The binder covered a patch built from distant parts of the target chain: a helix near the N-terminus, a loop near the middle, and helices toward the C-terminus. Small and hydrophobic side chains made up much of this surface, with several arginines among them. The target was an HTH luxR-type domain-containing protein from Couchioplanes caeruleus, and the binder a three-helix miniprotein of 63 residues. Nothing was measured at the bench: all structures and effects on binding were predictions.

Target sequence: MVVGDRPAVRVLVVAADLVRGAGLASLLRRAGGIDVIGETCEESAALRQASDDRPDVVVLDGPSWWAGRACAAVSAHGPVLLVGDRAPRPHAAGHLVAGEFSVAELAGSVRRIAAGRRSAPPKIPTTTRFGLSRREGEVMEHVLRGVDNGEIAQRLFISEKTVKNHVNHIFRKLRARTRAEAIARWLGLAVTS

Starting binder: SAEYERGFRRLEDEAGDPRRLDRAFEYWVAKMYRDYRAGRLSRSDLDILQAAFVDLYLRLRAQ

The predicted pose of the binder on its target:
Amino acid sequence: MVVGDRPAVRVLVVAADLVRGAGLASLLRRAGGIDVIGETCEESAALRQASDDRPDVVVLDGPSWWAGRACAAVSAHGPVLLVGDRAPRPHAAGHLVAGEFSVAELAGSVRRIAAGRRSAPPKIPTTTRFGLSRREGEVMEHVLRGVDNGEIAQRLFISEKTVKNHVNHIFRKLRARTRAEAIARWLGLAVTS
Amino acid sequence: SAEYERGFRRLEDEAGDPRRLDRAFEYWVAKMYRDYRAGRLSRSDLDILQAAFVDLYLRLRAQ
């Protein structure tokens, strides 16, 4: 983590889909060194925010027909990272192919564009979980899928009592009081870097 | 995507009942994972959707 050494990269997220925009913003905020200063799903709002707030990078996510138009409009106010299909975009400073990038690649592309470089795919495997044992990790994967403790016991060839013990240990490590809270904390800590 | 957008907005409707909120959140996370395993979501789509729903859930639970 770089603390106080460099100013955070200021990012505007523009996404045709509300949920994708919220998700991209969340992933970028968790990556460190990135300040998401705005989110919008409207081209006119994107143009106003890019002009007014002067982001270091604009992340555009959406279907090709929409993203191309939005990119052309916004690129005058800051470099654009497109998240979309493989089609080349002359106005974009970088491009991530939808479905073919990691969180680390998203954050790395933003940082490179902010530094004045065109994006090239990096590659660093993501890792790091807080302290679950290997067995606890297996149990947690089933919890994420909505599998109840009895079925977890069957799938892992252990007693339901043993599953309850693992679940209790998982909750303690995650400081969670409910299953939903455990899921939220686990997923919220899955972002690397 | 339209389905996840509707689910995302409807999660806010459950904010007044912590038990309903928890159940709805668990449902959507489980569905995302099933869709991913079935090949209907890419890994990056899964990461994006989970991040969105987790942040919303945590904000609503804190109310």

Each variant was made from the best design so far, the incumbent, and compared with it. Mutations always refer to the binder.

The first variant, S44T with I48V, came out far behind in the prediction. Both positions lay in the binder's third helix. S44 had hydrogen-bonded to the backbone of target G99 and rested against F101, while I48 had packed against target R20, G23 and L24. Valine is a carbon shorter than isoleucine and may have filled that space less well, but the variant could not be placed reliably on the target, and neither mutation could be singled out.

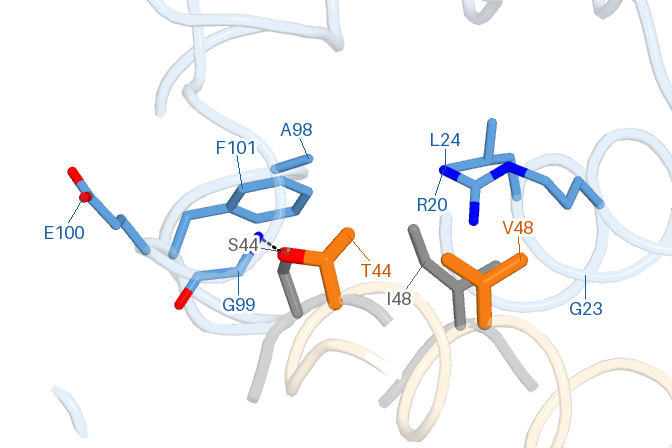
I48V and S44T beside target R20, G23, L24, G99 and F101, with old side chains in gray, new ones in orange and target residues in blue. In every panel, a dashed line is a polar contact in that particular model; the description keeps to bonds found in a majority of the models.

Y33K with F53L was predicted to impair binding. In the second helix, Y33 had lain against target R145, whereas the lysine met L144. In the third, F53 had covered target V19, and the leucine found no lasting contact. Binder L49 also lost V19, and binder D22 lost its hydrogen bond to target T178. A positive charge near an arginine and thinner cover over a valine were both plausible costs.

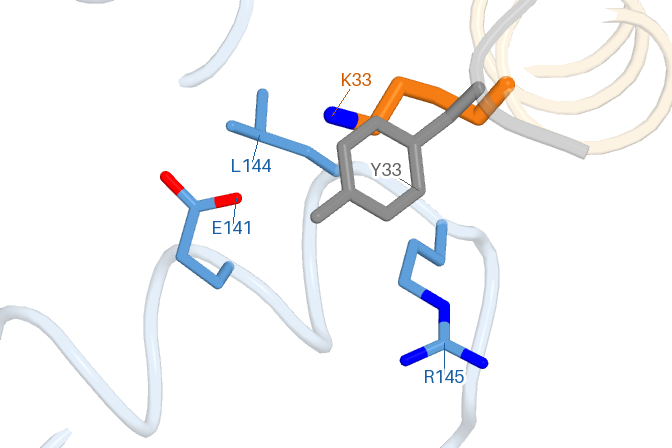
Y33K near target E141, L144 and R145.

S44Q and I48Y together gave a predicted loss. The model settled on no reliable arrangement, so what replaced the contacts of S44 with the target's G99 loop, and of I48 with its N-terminal helix, was unknown. A tyrosine may have been too bulky for the space over target G23, though the glutamine could also have been responsible.

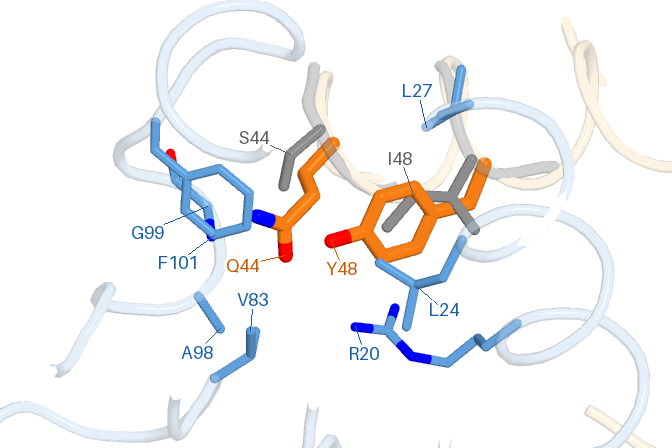
I48Y and S44Q with target R20, L24, L27, G99 and F101.

With E26I and Y33H, both in the second helix, predicted binding was reduced. E26 had touched target R179 and A180 and hydrogen-bonded to the A180 backbone, a bond that an isoleucine side chain cannot make. Histidine offered target R145 a smaller ring than tyrosine had. The complex was too uncertain to show whether either difference mattered.

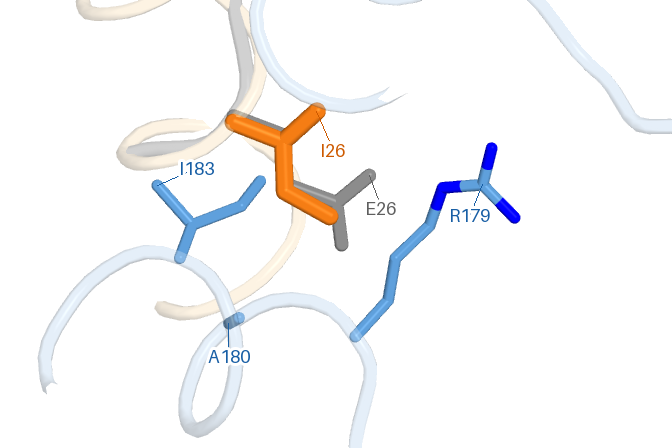
E26I beside target R179, A180 and I183.

D22T with L49F came out ahead in the prediction and became the incumbent. Binder L49 had touched only target V19, while the phenylalanine reached both V19 and R20; a flat ring can lie along an arginine as well as against a valine. Binder T22 gave up the aspartate's hydrogen bond to target T178 and its contact with A180. The binder also shifted, drawing its F25 off target I183 and A184 and its E26 off R179. The wider contact at 49 may have helped, but the pairing and the shift left the credit unassigned.

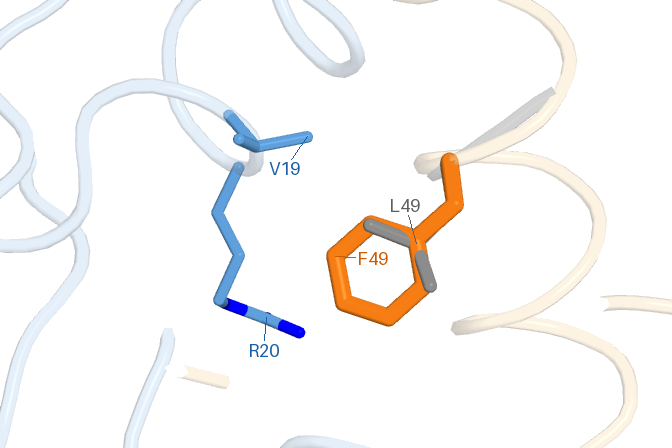
L49F at target V19 and R20, with the old binder laid onto the new pose.

Combining F8D with the reversion F49L produced a predicted loss. F8, in the first helix, had been packed against target L18, V19 and A22, and the aspartate only grazed V19. Leucine at 49 kept V19 but let go of R20. Two aromatic rings had left the same patch, and a charge was probably a poor substitute on so hydrophobic a surface.

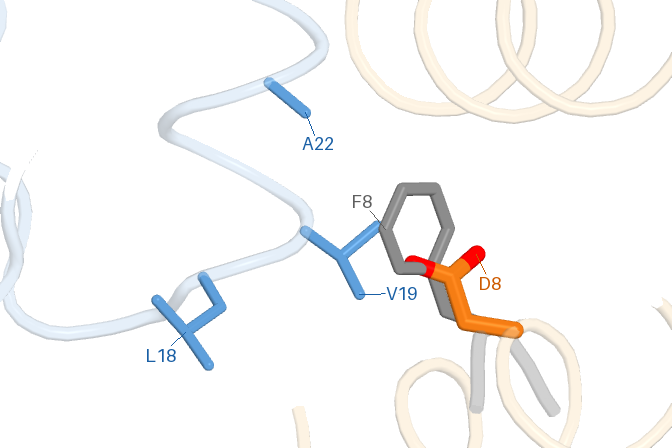
F8D facing target L18, V19 and A22.

E26L with A30R was predicted to improve binding, and both were carried forward. Neither second-helix position had a persistent target contact in the incumbent. L26 still had none, and binder R30 merely brushed target G146, so the contacts did not explain the gain. Leucine and arginine both sit well in helices, but any benefit to the binder's own fold was conjecture.

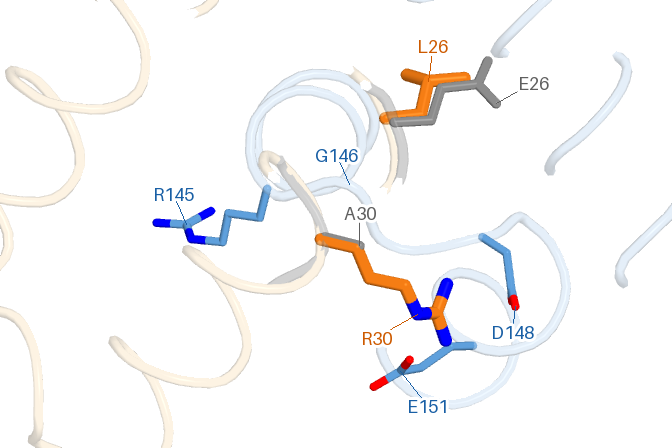
A30R and E26L, with target R145, G146, D148 and E151 drawn and the old binder laid onto the new pose.

For F49Y with A52V, the predicted loss was large. Tyrosine kept the phenylalanine's contacts with target V19 and R20. A52, in the third helix, had sat against target A22, and valine touched G23 as well. Binder R30 even gained a hydrogen bond to the backbone of target G146. Alanine and glycine let a neighboring helix approach closely, so a branched side chain may have crowded this spot, although the new hydroxyl at 49 could not be excluded.

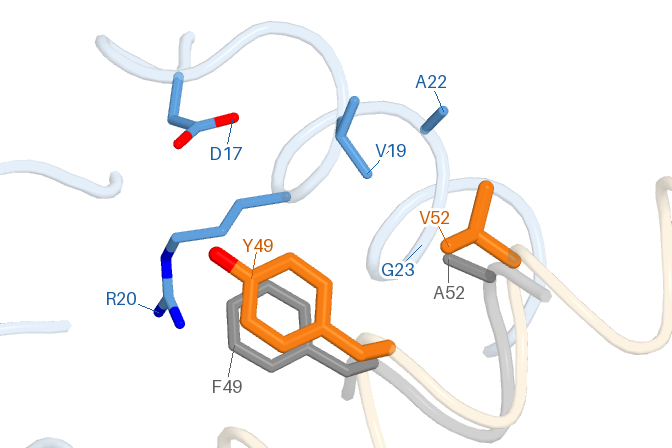
A52V and F49Y against target V19, R20, A22 and G23.

S44I, made alone, yielded a predicted gain and joined the incumbent. Isoleucine gave up the serine's hydrogen bond to the backbone of target G99, kept the packing on G99 and F101, and extended it to S102 and V103. Binder D47 lost its own contact with V103. Broader nonpolar packing on this loop appeared to be worth more than the hydrogen bond.

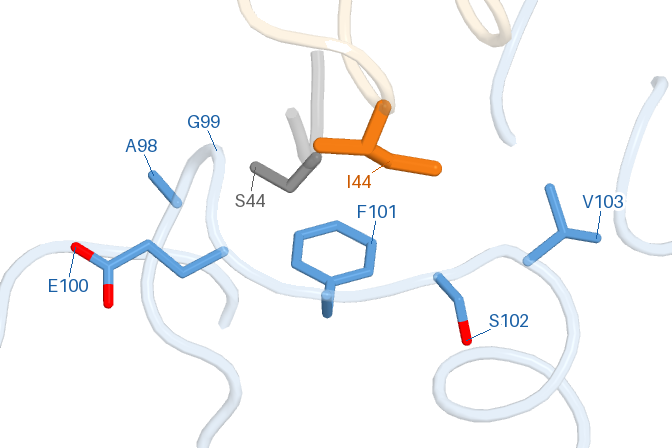
S44I along the target stretch from A98 to V103.

The pair S1R and L46W fell behind in the prediction. S1, at the binder's N-terminus, had hydrogen-bonded to target D17, and the arginine scarcely reached D17 despite its opposite charge. Position 46, in the third helix, stayed clear of the target as either leucine or tryptophan. Binder F8 picked up target L18, but the two larger side chains added no firm contact to replace the lost bond.

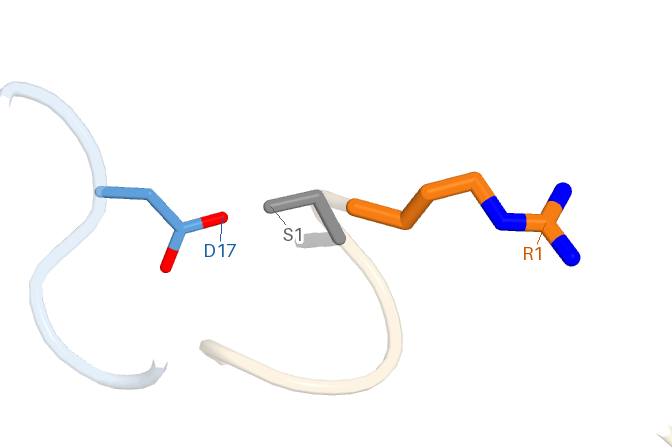
S1R near target D17.

Predicted binding was improved by F8W with V54A, and this variant took over as incumbent. F8 had by then been touching only target V19, and the larger tryptophan spanned V19 and A22. In the third helix, V54 had only skimmed target R30, whereas alanine packed against A184 and L187. The binder shifted, its S1 backbone hydrogen-bonded to target D17, and its F25 and V29 met target A184 and L187 respectively. The smaller residue may have let the helices settle closer while the larger ring filled out the edge, but neither was tested alone.

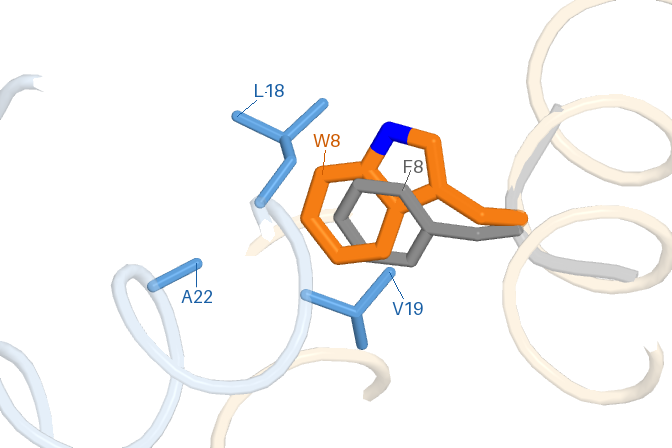
F8W over target L18, V19 and A22, with the old binder laid onto the new pose.

A52H with D55W was predicted to impair binding severely. Histidine met target G23 in place of A22. D55, a turn further along the third helix, had formed a hydrogen bond with target S26 and a salt bridge with target R30, and tryptophan only leaned on that arginine. Binder S1, W8 and S42 lost contacts with target D17, A22 and G99 respectively. Losses so widely spread suggested that added bulk had disturbed the fit.

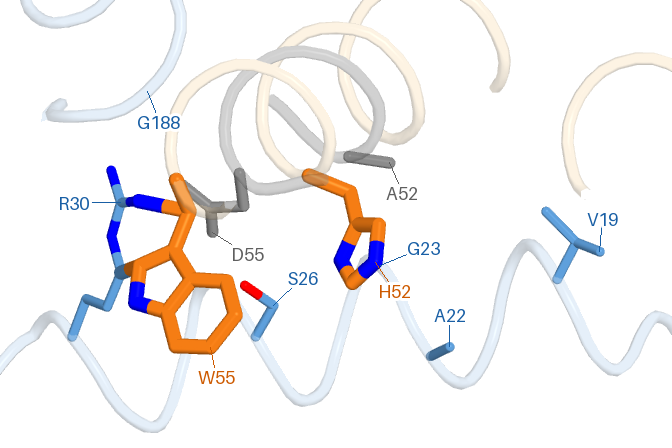
A52H and D55W opposite target A22, G23, S26 and R30.

Y33E with A52L likewise came out far behind in the prediction. The glutamate formed a salt bridge with target R145, replacing the tyrosine's hydrogen bond and packing. Leucine at 52 touched target G23 instead of A22, and the binder moved: W8 lost both V19 and A22, and S1 lost D17. The new charge pair did not make up for what looked like crowding at 52.

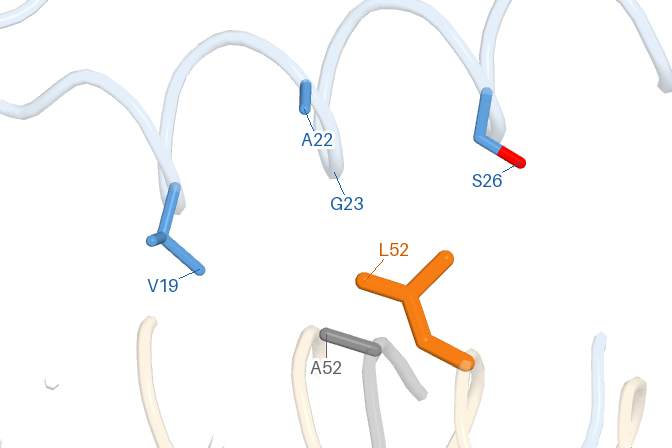
A52L beside target V19, A22, G23 and S26.

R43K and A51Y, both in the third helix, reduced predicted binding. Position 43 did not engage the target before or after. A51 had rested on target L27, and tyrosine added L187, but binder V29 lost that same leucine and binder D47 lost target V103. The ring seemed to displace existing packing, making it the likelier cause.

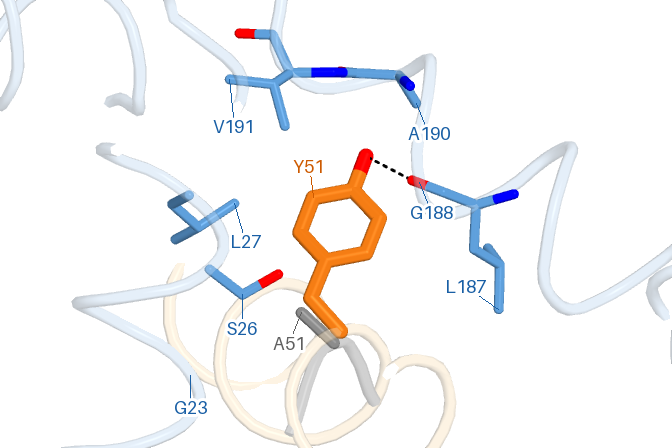
A51Y among target G23, S26, L27 and L187.

F49L with A52Y brought a large predicted loss. Where F49 had covered target V19 and R20, leucine hardly reached V19. Tyrosine at 52 kept target A22 and added V19, while binder F53 lost V19, W8 lost A22 and S1 lost D17. This again fitted the idea that a large residue at 52 pushed its neighbors away, with the smaller residue at 49 possibly contributing.

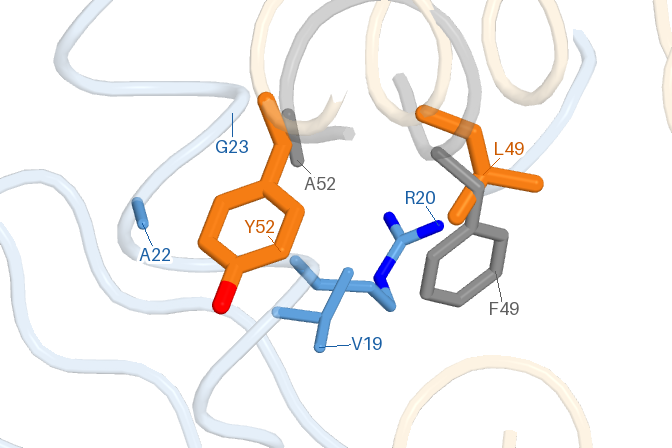
A52Y and F49L at target V19, R20, A22 and G23.

F49A with D55W left predicted binding about unchanged, and the incumbent stayed. Alanine lost target R20 and made only glancing contact with V19. Tryptophan gave up the bonds to target S26 and R30 and lay loosely near S26 and R29. Binder Y4 and A52 gained contacts with V19, perhaps compensating. Neither F49 nor D55 therefore seemed indispensable, and A52H became the likelier source of the earlier loss with D55W.

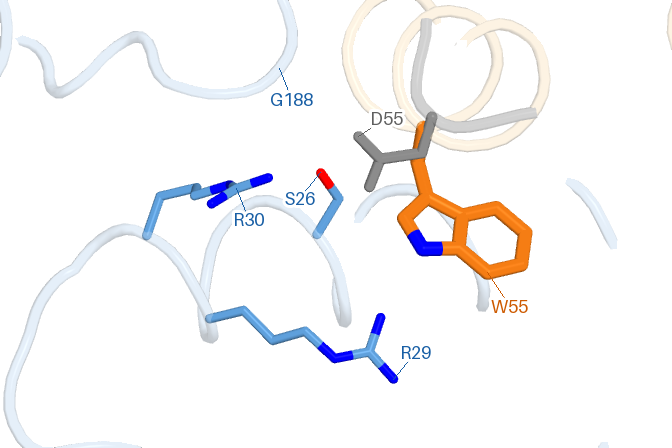
D55W near target S26, R29 and R30.

The best design overall carried F8W, D22T, E26L, A30R, S44I, L49F and V54A. It came out far ahead of the start in the prediction, with a confidently modelled interface in which binder L26 now packed against target A180 and I183.

Final binder: SAEYERGWRRLEDEAGDPRRLTRAFLYWVRKMYRDYRAGRLSRIDLDIFQAAFADLYLRLRAQ

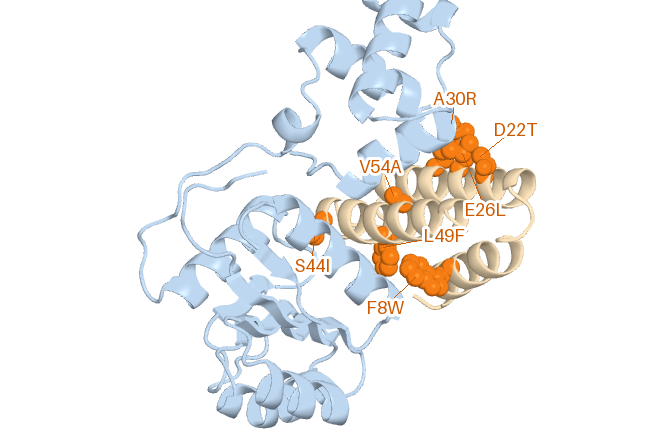
The whole final complex, with the target in pale blue, the binder in pale orange and side chains that differ from the start as orange spheres.

The predictions favored a third helix lying close against the target, with small residues at the tightest points. The clearest case was alanine at binder 52, opposite target A22 and G23: every variant enlarging it suffered a large predicted loss, though each carried a second mutation. Alanine also appeared to suit 51, against target L27, and 54, against A184 and L187.

Larger hydrophobic residues were favored around these. Isoleucine at 44, on the target stretch from G99 to V103, was the only gain traced to a single mutation. I48 covered target R20, G23, L24 and L27, and aromatic rings at 8, 49 and 53 surrounded target V19, though the ring at 49 was dispensable in one pairing. Binder F25, L26, V29, Y57 and L58 covered the target surface from A180 to L187. Polar contacts completed the interface, joining binder S1 to target D17, Y33 to R145, D45 to R20, and D55 to S26 and R30. The predictions argued against added bulk at 51 and especially 52, against a charge at 8, and, less firmly, against replacing I48 or Y33.